# Fitting a minibinder to a bacterial acyl-CoA thioesterase

A phenylalanine sits on a loop of this bacterial acyl-CoA thioesterase, just ahead of two glycines that begin a helix. Beside that helix runs the edge of a β-sheet, and together they form the site for a 66-residue minibinder. Everything said here about structure and binding comes from computer predictions, not from measurements.

The target: MKYYSRHCVKPGDLNPAQRLFGGQLLAWIDEEAAIFAGCQMGTPMLVTKLMSEIDFISPACCGDVVEFGFEVVGIGQSSLTVHCEVRNKQTQQLIVQVEQIVFVALDANGKPTPHTKAGMSLEQARRATKRNREVRERRLAG

The starting binder: MSDADLPRVRARIYRNEEGRFVADMTITKGGREYPYRLTSVPVGDDSNAELQALIRELYEIINRYQ

Co-folded model of the target and the binder:
């Protein structure tokens, strides 16, 4: 599991009980997971098919930093399945877990289409993701 | 932790045959379970906007238990 993004919890993110719990987290999860899955599939043309099971475990508070972790756990011909964990960065306490989020890559006509990792094993897909990030980081440093 | 009054929330979001999002959510508080099923409403042809609107409805329901 690698953590790809972070949000600082602000007063505007809090519910009436002064906690970050529930839907704001889920909205962030969908957005961040779609970015991750788009990079994995090689396209921003995708839709969410499924998010199950979503478990809200603990709240976050103003001033906390929450971080979003993702891992590819399934690869279909036109789909990618991602596991998501959101944790408090400082304490590492788990805030939300989404067991599976399924994305489907779409062509220009809105129909499912094969993506760049179609036909790979999970190990192959994870290695390809690691190499691509390392190459990008070297280019940014140069 | 002093979060004993915090609701337990479990959910799943999936598509029905019409292509709408359906959310099944169970909120557990005070030893009672409160089941919810919501179906999204189209937002033009924007699947992401449709999903985000459904998530906002779930958020409003969860807030009732805080």
């Amino acid at each position: 599991m690698k953590y790809y993004s972070r949000h600082c919890v602000k007063p505007g993110d809090l519910n009436p009980a002064q906690r970050l719990f529930g839907g704001q987290l889920l909205a962030w999860i969908d957005e961040e997971a779609a970015i991750f899955a788009g990079c994995q599939m090689g396209t921003p043309m995708l839709v969410t098919k499924l998010m199950s099971e979503i478990d809200f475990i603990s709240p976050a508070c103003c001033g906390d930093v929450v971080e979003f972790g993702f891992e590819v756990v399934g690869i279909g011909q036109s789909s990618l399945t991602v596991h998501c964990e959101v944790r408090n960065k400082q304490t590492q306490q788990l805030i939300v877990q989404v067991e599976q989020i399924v994305f489907v890559a779409l062509d220009a006509n809105g129909k499912p289409t094969p993506h760049t990792k179609a036909g790979m094993s999970l190990e192959q897909a994870r290695r390809a993701t690691k190499r691509n990030r390392e190459v990008r980081e070297r280019r940014l440093a140069g | 932790m002093s979060d004993a009054d915090l609701p337990r929330v479990r959910a799943r979001i999936y598509r029905n045959e019409e292509g709408r999002f359906v959310a099944d959510m169970t909120i557990t508080k005070g030893g009672r379970e409160y089941p919810y099923r919501l179906t999204s409403v189209p937002v033009g042809d924007d699947s992401n906007a449709e999903l985000q609107a459904l998530i906002r409805e779930l958020y409003e329901i969860i807030n009732r238990y805080q």

The binder's first strand pairs with the target's sheet, with Val9, Ala11 and Ile13 making backbone hydrogen bonds to target Phe56, Ile54 and Met51, respectively. The binder's helix lies across target Gly23, Leu26 and Ala27, close to that loop residue, Phe21.

Each candidate adds mutations to the running best, initially the starting binder, and is compared with it. Mutations always refer to the binder.

## R12Y, F21Y, I55R and L58A

Problem: With these mutations, is the binder predicted to become less sticky?

Solution: Yes, far less, and no reliable pose emerges. Binder Ile55 originally rests against target Gly23, Leu26 and Ala27. Putting a charged arginine there while shortening nearby Leu58 plausibly spoils a greasy contact, though the two strand mutations may contribute.

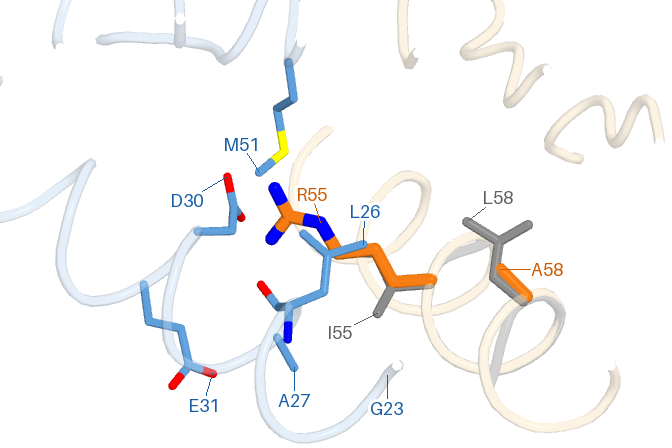
I55R and L58A, laid onto the earlier pose near target Leu26, Ala27 and Asp30, with old side chains gray, new ones orange and target residues blue. In every panel, a dashed line is a polar contact in that particular model; the text follows the consensus of the predictions, so the two can differ.

## I13T, R15D, F21M and Q66E

Problem: Is the modelled interaction likely to be reinforced by this set?

Solution: No, it is likely to be badly undermined, and the binder cannot be placed with confidence. In the running best, Ile13 covers target Met51 and Ile54, while Arg15 hydrogen-bonds to the backbone of target Thr48. Threonine offers less nonpolar surface and aspartate reverses a charge, but neither can be singled out.

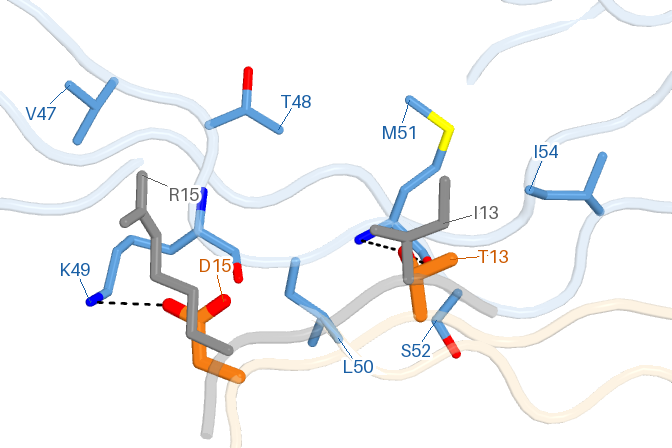
I13T and R15D beside target Thr48, Met51 and Ile54.

## I55V

Problem: Does I55V tend to improve or spoil predicted binding?

Solution: It spoils it severely, leaving no trustworthy pose. Valine is just one methyl group short of isoleucine, which suggests that this binder position needs enough reach to meet target Gly23, Leu26 and Ala27.

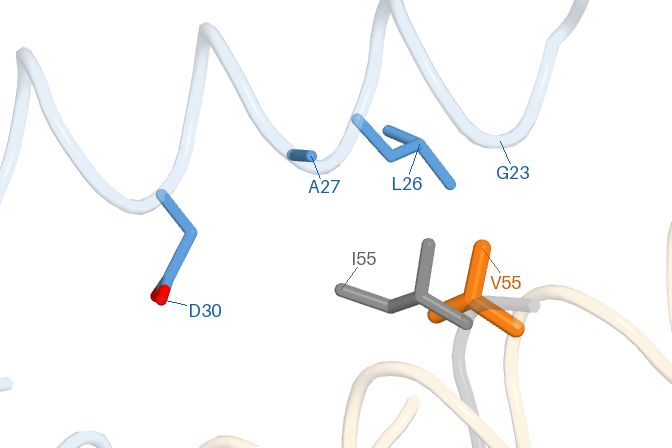
I55V with target Gly23, Leu26, Ala27 and Asp30.

## Y14L

Problem: Does predicted binding survive Y14L intact?

Solution: No, it weakens sharply. On the binder's first strand, tyrosine only grazes target Lys49 and Leu50, whereas leucine settles against Leu50. Elsewhere, binder Arg12 and Tyr59 gain contacts, while Leu6, Val9 and Arg10 lose packing against target Arg19, Phe21 and Asp55. These shifts do not clearly explain so large a drop.

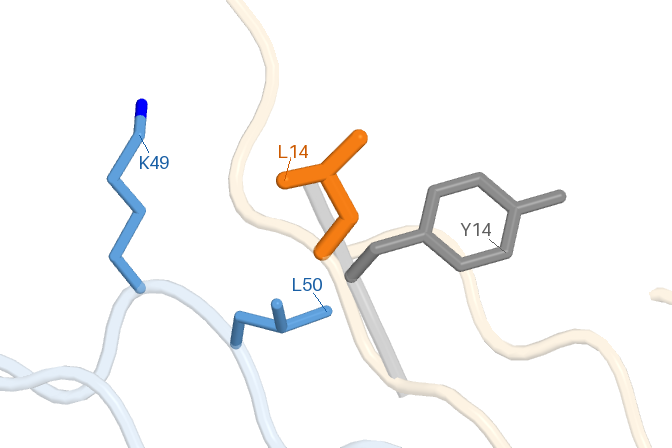
Y14L next to target Lys49 and Leu50.

## I55F

Problem: Should we expect the I55F variant to be less sticky?

Solution: No, it is predicted to be stickier, and it becomes the running best. The ring keeps target Leu26 and Ala27, gives up Gly23 and reaches Asp30 and Met51, although binder Gln52 slips away from Ala27. Phenylalanine appears to span the space between the target's helix and strand better than isoleucine.

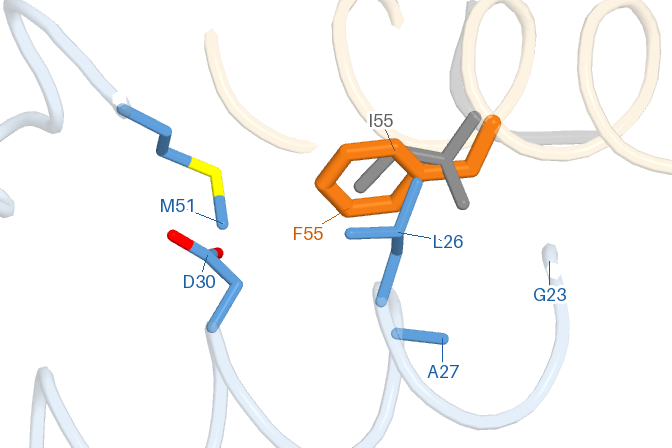
I55F among target Leu26, Ala27, Asp30 and Met51.

## L6F

Problem: Is L6F likely to reinforce the modelled interaction?

Solution: No, it likely leaves it as is, so the mutation is not kept. This binder loop residue retains target Pro59 and trades Arg19 for Phe21, Ile57 and Ser58. Touching more residues need not mean a better fit.

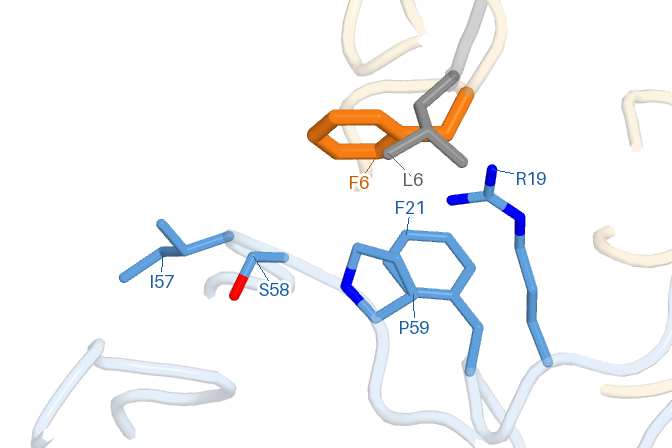
L6F with target Arg19, Phe21, Ile57, Ser58 and Pro59.

## R10P, F55Q, Y59W and I62N

Problem: Do these mutations tend to improve or spoil predicted binding?

Solution: They spoil it badly, and no dependable pose is found. Proline cannot make binder Arg10's salt bridges to target Glu53 and Asp55, and it suits strands poorly. Two nonpolar helix contacts also turn polar, and position 59 grows bulkier. Any of these could be responsible.

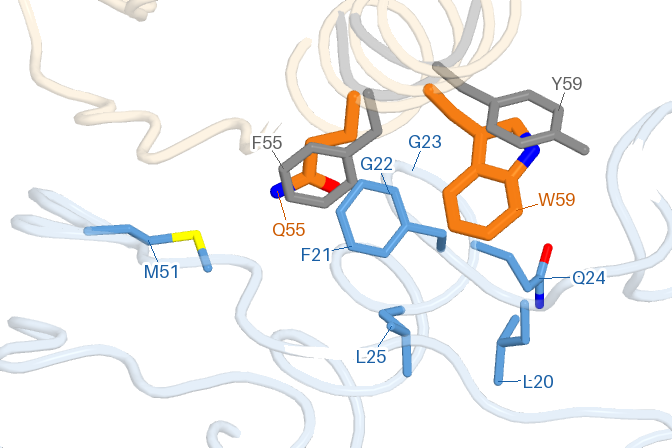
Y59W and F55Q, laid onto the earlier pose near target Phe21, Gly23 and Met51.

## Y59I

Problem: Does modelled binding come through Y59I intact?

Solution: Yes, about unchanged, and the running best stays. Tyrosine on the binder's helix meets target Asn15 and Gly23, while isoleucine meets only Gly23. The ring's contact with Asn15 seems dispensable.

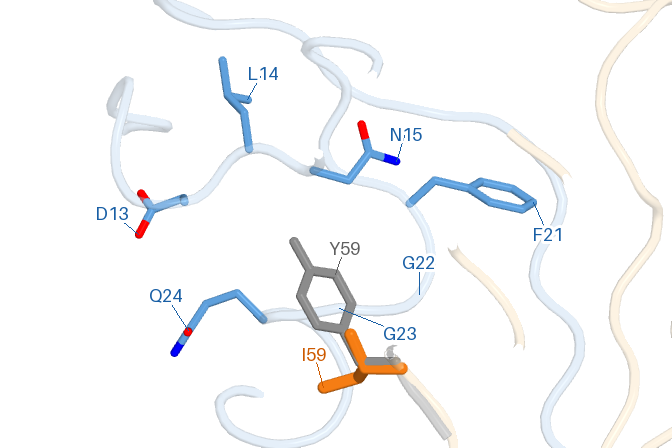
Y59I near target Asn15 and Gly23.

## P7T, R12G, I13V and I62L

Problem: Do these mutations make the binder less sticky in the prediction?

Solution: Yes, much less, with no convincing pose. Binder Pro7 and Ile62 normally touch target Phe21, Arg12 touches Ser52, and Ile13 covers Met51 and Ile54. A flexible glycine may loosen the pairing strand, but its effect is not isolated.

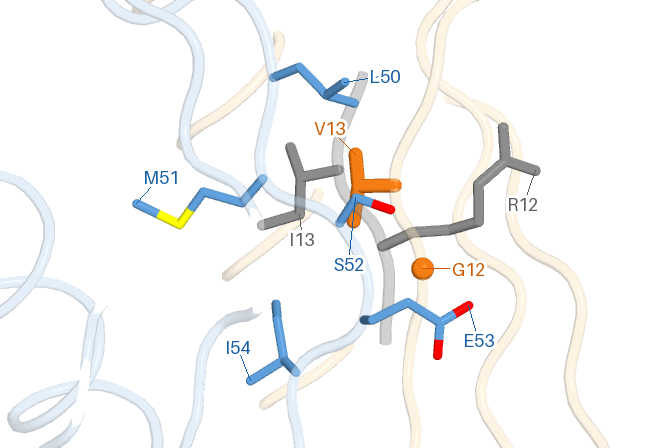
I13V and R12G along target Met51, Ser52 and Ile54.

## P7M, I13T, R15L and Y59S

Problem: Is this combination likely to strengthen the computed interaction?

Solution: No, it likely undermines it severely. The pose shifts, and new hydrogen bonds appear, including those from binder Ser59 to the backbone of target Gly22 and Gly23. Meanwhile, Thr13 loses the nonpolar contacts with target Met51 and Ile54, Leu15 loses Thr48, and Met7 leaves Phe21. The added polar bonds apparently cannot make up for the losses.

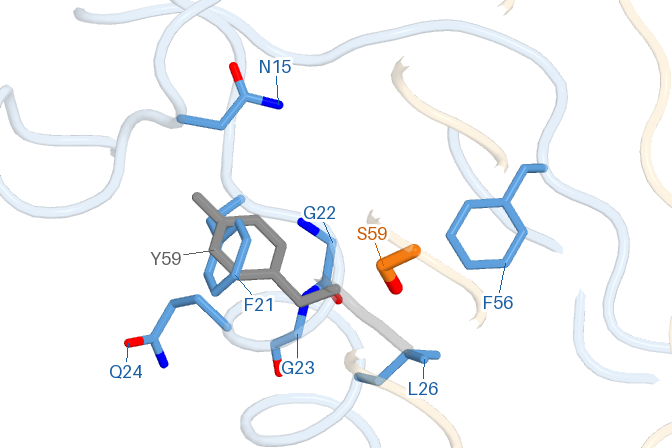
Y59S beside target Gly22 and Gly23.

## Y14W, Q52V, F55Y and Q66W

Problem: Does this set tend to help or harm predicted binding?

Solution: It harms it greatly, and the binder's placement becomes uncertain. Tyrosine adds a hydroxyl to the ring lying against target Leu26 and Met51, which may be costly to bury. Binder Gln66, which hydrogen-bonds to target Asn15, is also replaced, so tyrosine cannot take the blame alone.

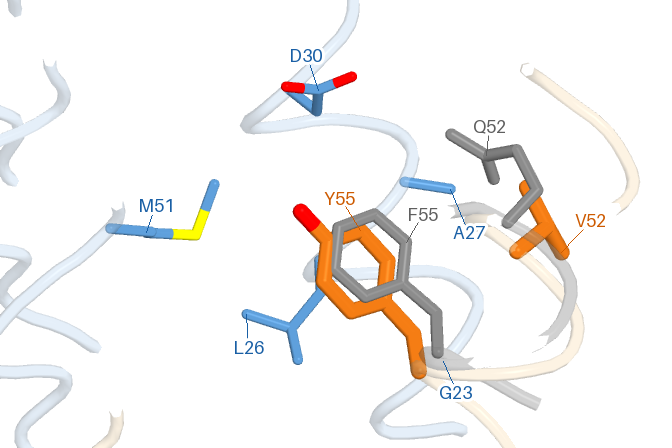
F55Y and Q52V near target Leu26, Ala27, Asp30 and Met51.

## Q52L and F55W

Problem: Does predicted binding survive this pair intact?

Solution: No, it weakens greatly. The pose shifts, and binder Trp55 keeps only target Leu26 among phenylalanine's partners, while Leu52 merely brushes Gly23. Binder Leu6 also loses target Arg19 and Pro59. Tryptophan may be too large for the space, though Q52L could share responsibility.

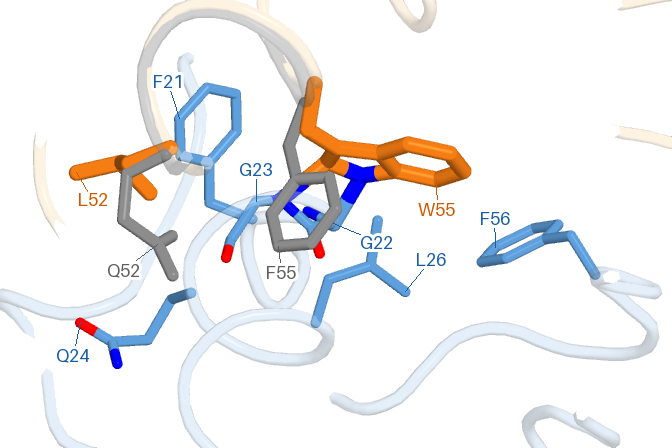
F55W and Q52L near target Gly23 and Leu26, with the old binder laid onto the new pose.

## L6F, V9I, R12W and L51A

Problem: Is this variant expected to be less sticky?

Solution: Yes, far less. The strand pairing slips: binder Ile9 bonds to target Ile54 instead of Phe56, and Ile13 to Leu50 instead of Met51. Binder Ala51 also loses target Thr48. Since L6F is tolerated alone, the other mutations, or the combination, probably cause the slip.

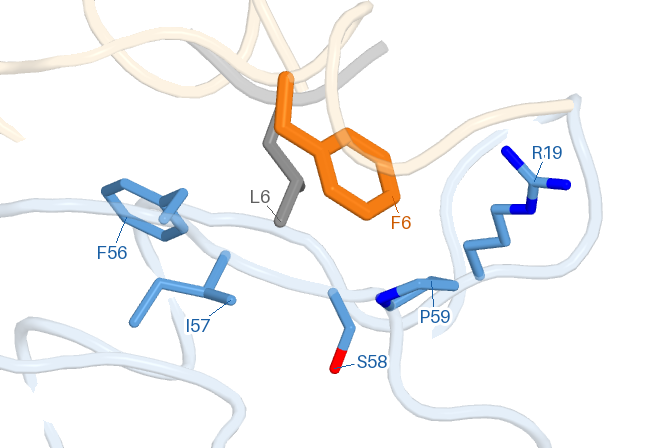
L6F near target Phe56, Ile57 and Pro59, with the old binder laid onto the new pose.

## I13V, Y14L, R15M and Y59I

Problem: Are these mutations likely to reinforce the predicted interaction?

Solution: No, they likely leave it much as it is, and none is kept. Binder Val13 holds its backbone bond to target Met51 but loses its side-chain contacts, and Ile59 touches Gly23. Met15 trades the bond to target Thr48 for contacts with Val47 and Lys49, including a backbone bond to Lys49. That extra pairing may offset Y14L, whose earlier cost evidently depends on context.

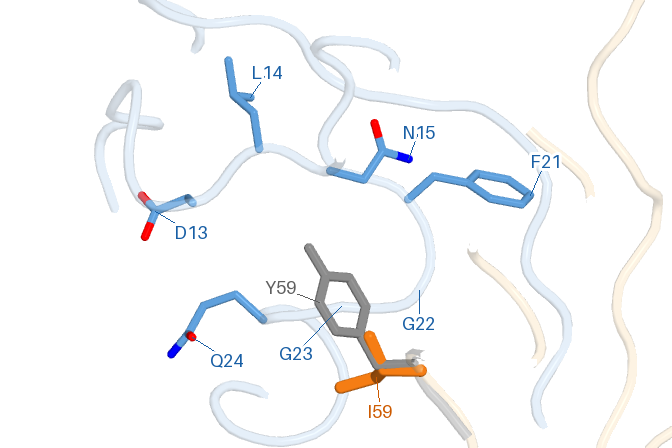
Y59I with target Asn15, Phe21 and Gly23.

## S2P, L6F, E33R and Y59G

Problem: Do these mutations tend to improve or spoil modelled binding?

Solution: They improve it, and all four enter the running best. Binder Phe6 rests on target Ile57, Ser58 and Pro59, while Pro2 and Arg33 make no lasting target contact. With glycine at 59, binder Gln52, Leu58 and Glu60 gain target Ala27, Leu26 and Phe21, respectively, as Val9 and Ile62 lose Phe21. Removing the tyrosine may let the helix settle closer, but no candidate tests Y59G alone.

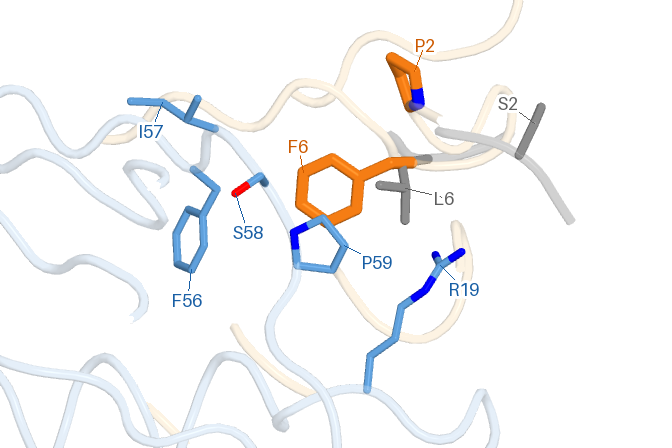
L6F and S2P with target Arg19, Ile57, Ser58 and Pro59.

## D3E, I13Q, E60L and Q66R

Problem: Does computed binding stay intact with this set?

Solution: No, it weakens. Binder Glu3 loses the salt bridge to target Arg19, Gln13 keeps only its backbone bond to Met51, and Arg66 loses the hydrogen bond to Asn15. Leu60 still touches target Phe21, but binder Arg15 and Leu51 let go of Thr48. Several losses probably add up.

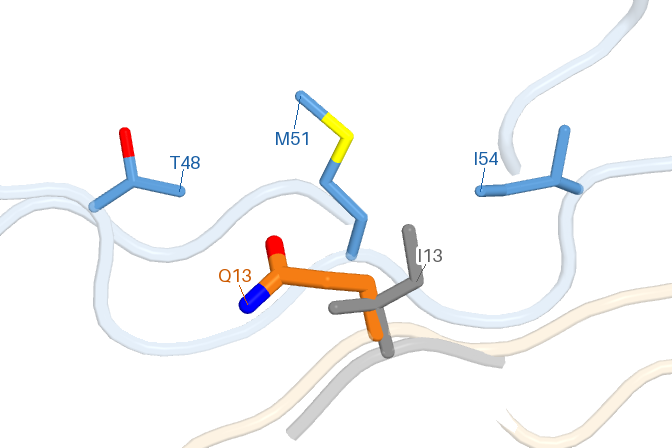
I13Q near target Thr48, Met51 and Ile54.

## F55V

Problem: With F55V, does the modelled binder become less sticky?

Solution: Yes, much less. Valine retains target Leu26 but no longer reaches Ala27, Asp30 or Met51, and binder Leu58 loses Leu26 as well. As with I55V, the side chain seems too short to fill the space.

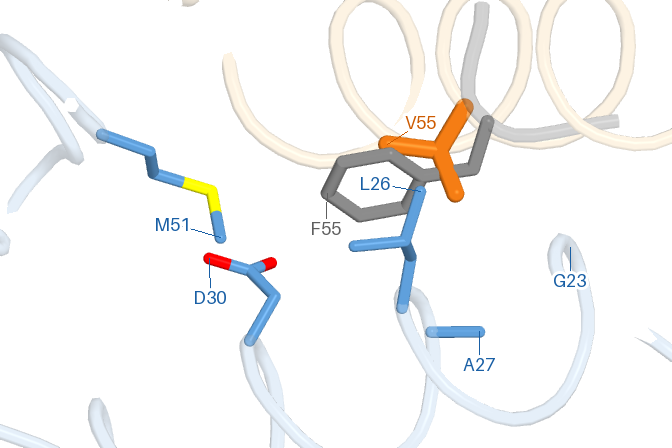
F55V with target Leu26, Ala27, Asp30 and Met51.

## I62M and N63D

Problem: Is this pair likely to reinforce the computed interaction?

Solution: Yes, it is likely reinforced, and both join the running best. Binder Met62 keeps target Phe56 and adds Gly22, perhaps because its unbranched chain reaches farther. Asp63 preserves asparagine's hydrogen bond to target Asn15 and its contact with Phe21. Either mutation could supply the gain.

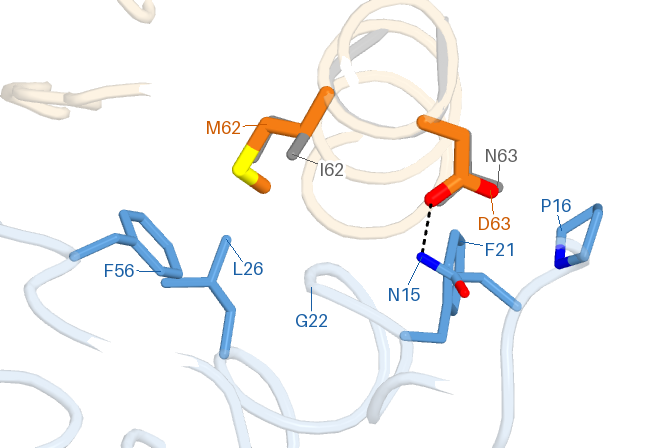
N63D and I62M near target Asn15, Phe21, Gly22 and Phe56.

## R56D

Problem: Does R56D tend to improve or spoil predicted binding?

Solution: It seems to do neither and is not kept. Both side chains on the binder's helix only skim target Phe21 and Gly23, which may be why reversing the charge matters so little.

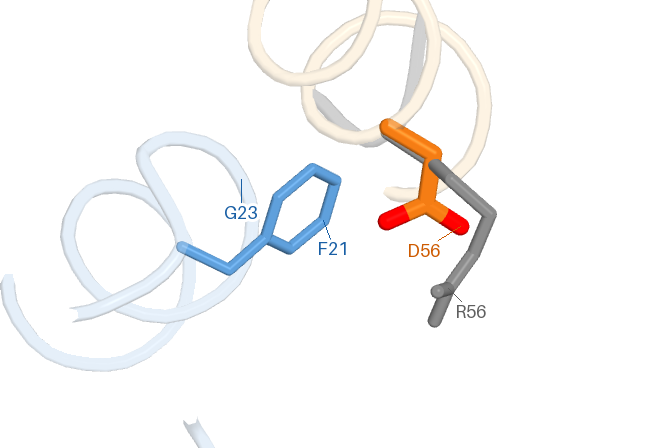
R56D near target Phe21 and Gly23.

## What this target wants from a binder

The overall best carries S2P, L6F, E33R, I55F, Y59G, I62M and N63D. It is predicted to bind far better than the start, with a confidently modelled interface.

The final binder: MPDADFPRVRARIYRNEEGRFVADMTITKGGRRYPYRLTSVPVGDDSNAELQALFRELGEIMDRYQ

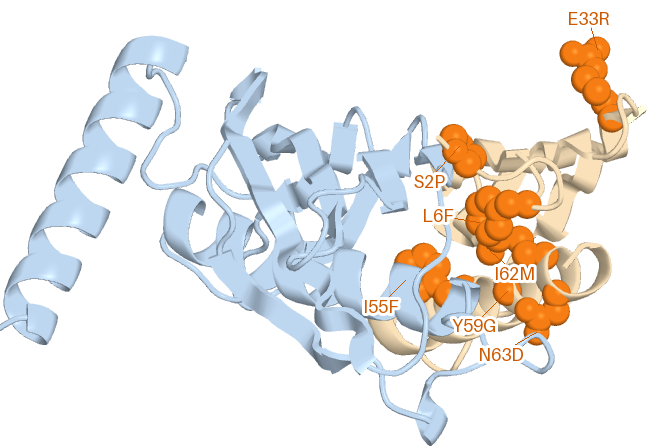
The final complex, with the target pale blue, the binder pale orange and side chains that differ from the start as orange spheres.

The predictions favor a binder strand held in register with the target's sheet, with nonpolar Val9, Ala11 and Ile13 facing target Phe56, Ile54 and Met51. Salt bridges flank it, from binder Arg10 to target Glu53 and Asp55 and from binder Asp3 to target Arg19. Leucine or phenylalanine at binder position 6 covers target Pro59.

On the binder's helix, the clearest preference is phenylalanine at 55, spanning target Leu26, Ala27, Asp30 and Met51. Position 59 needs no ring. The favored design has glycine there, methionine at 62 against target Gly22 and Phe56, and hydrogen-bonding side chains at 63 and 66 for target Asn15.

The predictions argue most directly against valine at binder position 55. With less certainty, because these mutations come in groups, they also disfavor polar or oversized residues at 55, polar residues at 13, and proline or glycine within the pairing strand.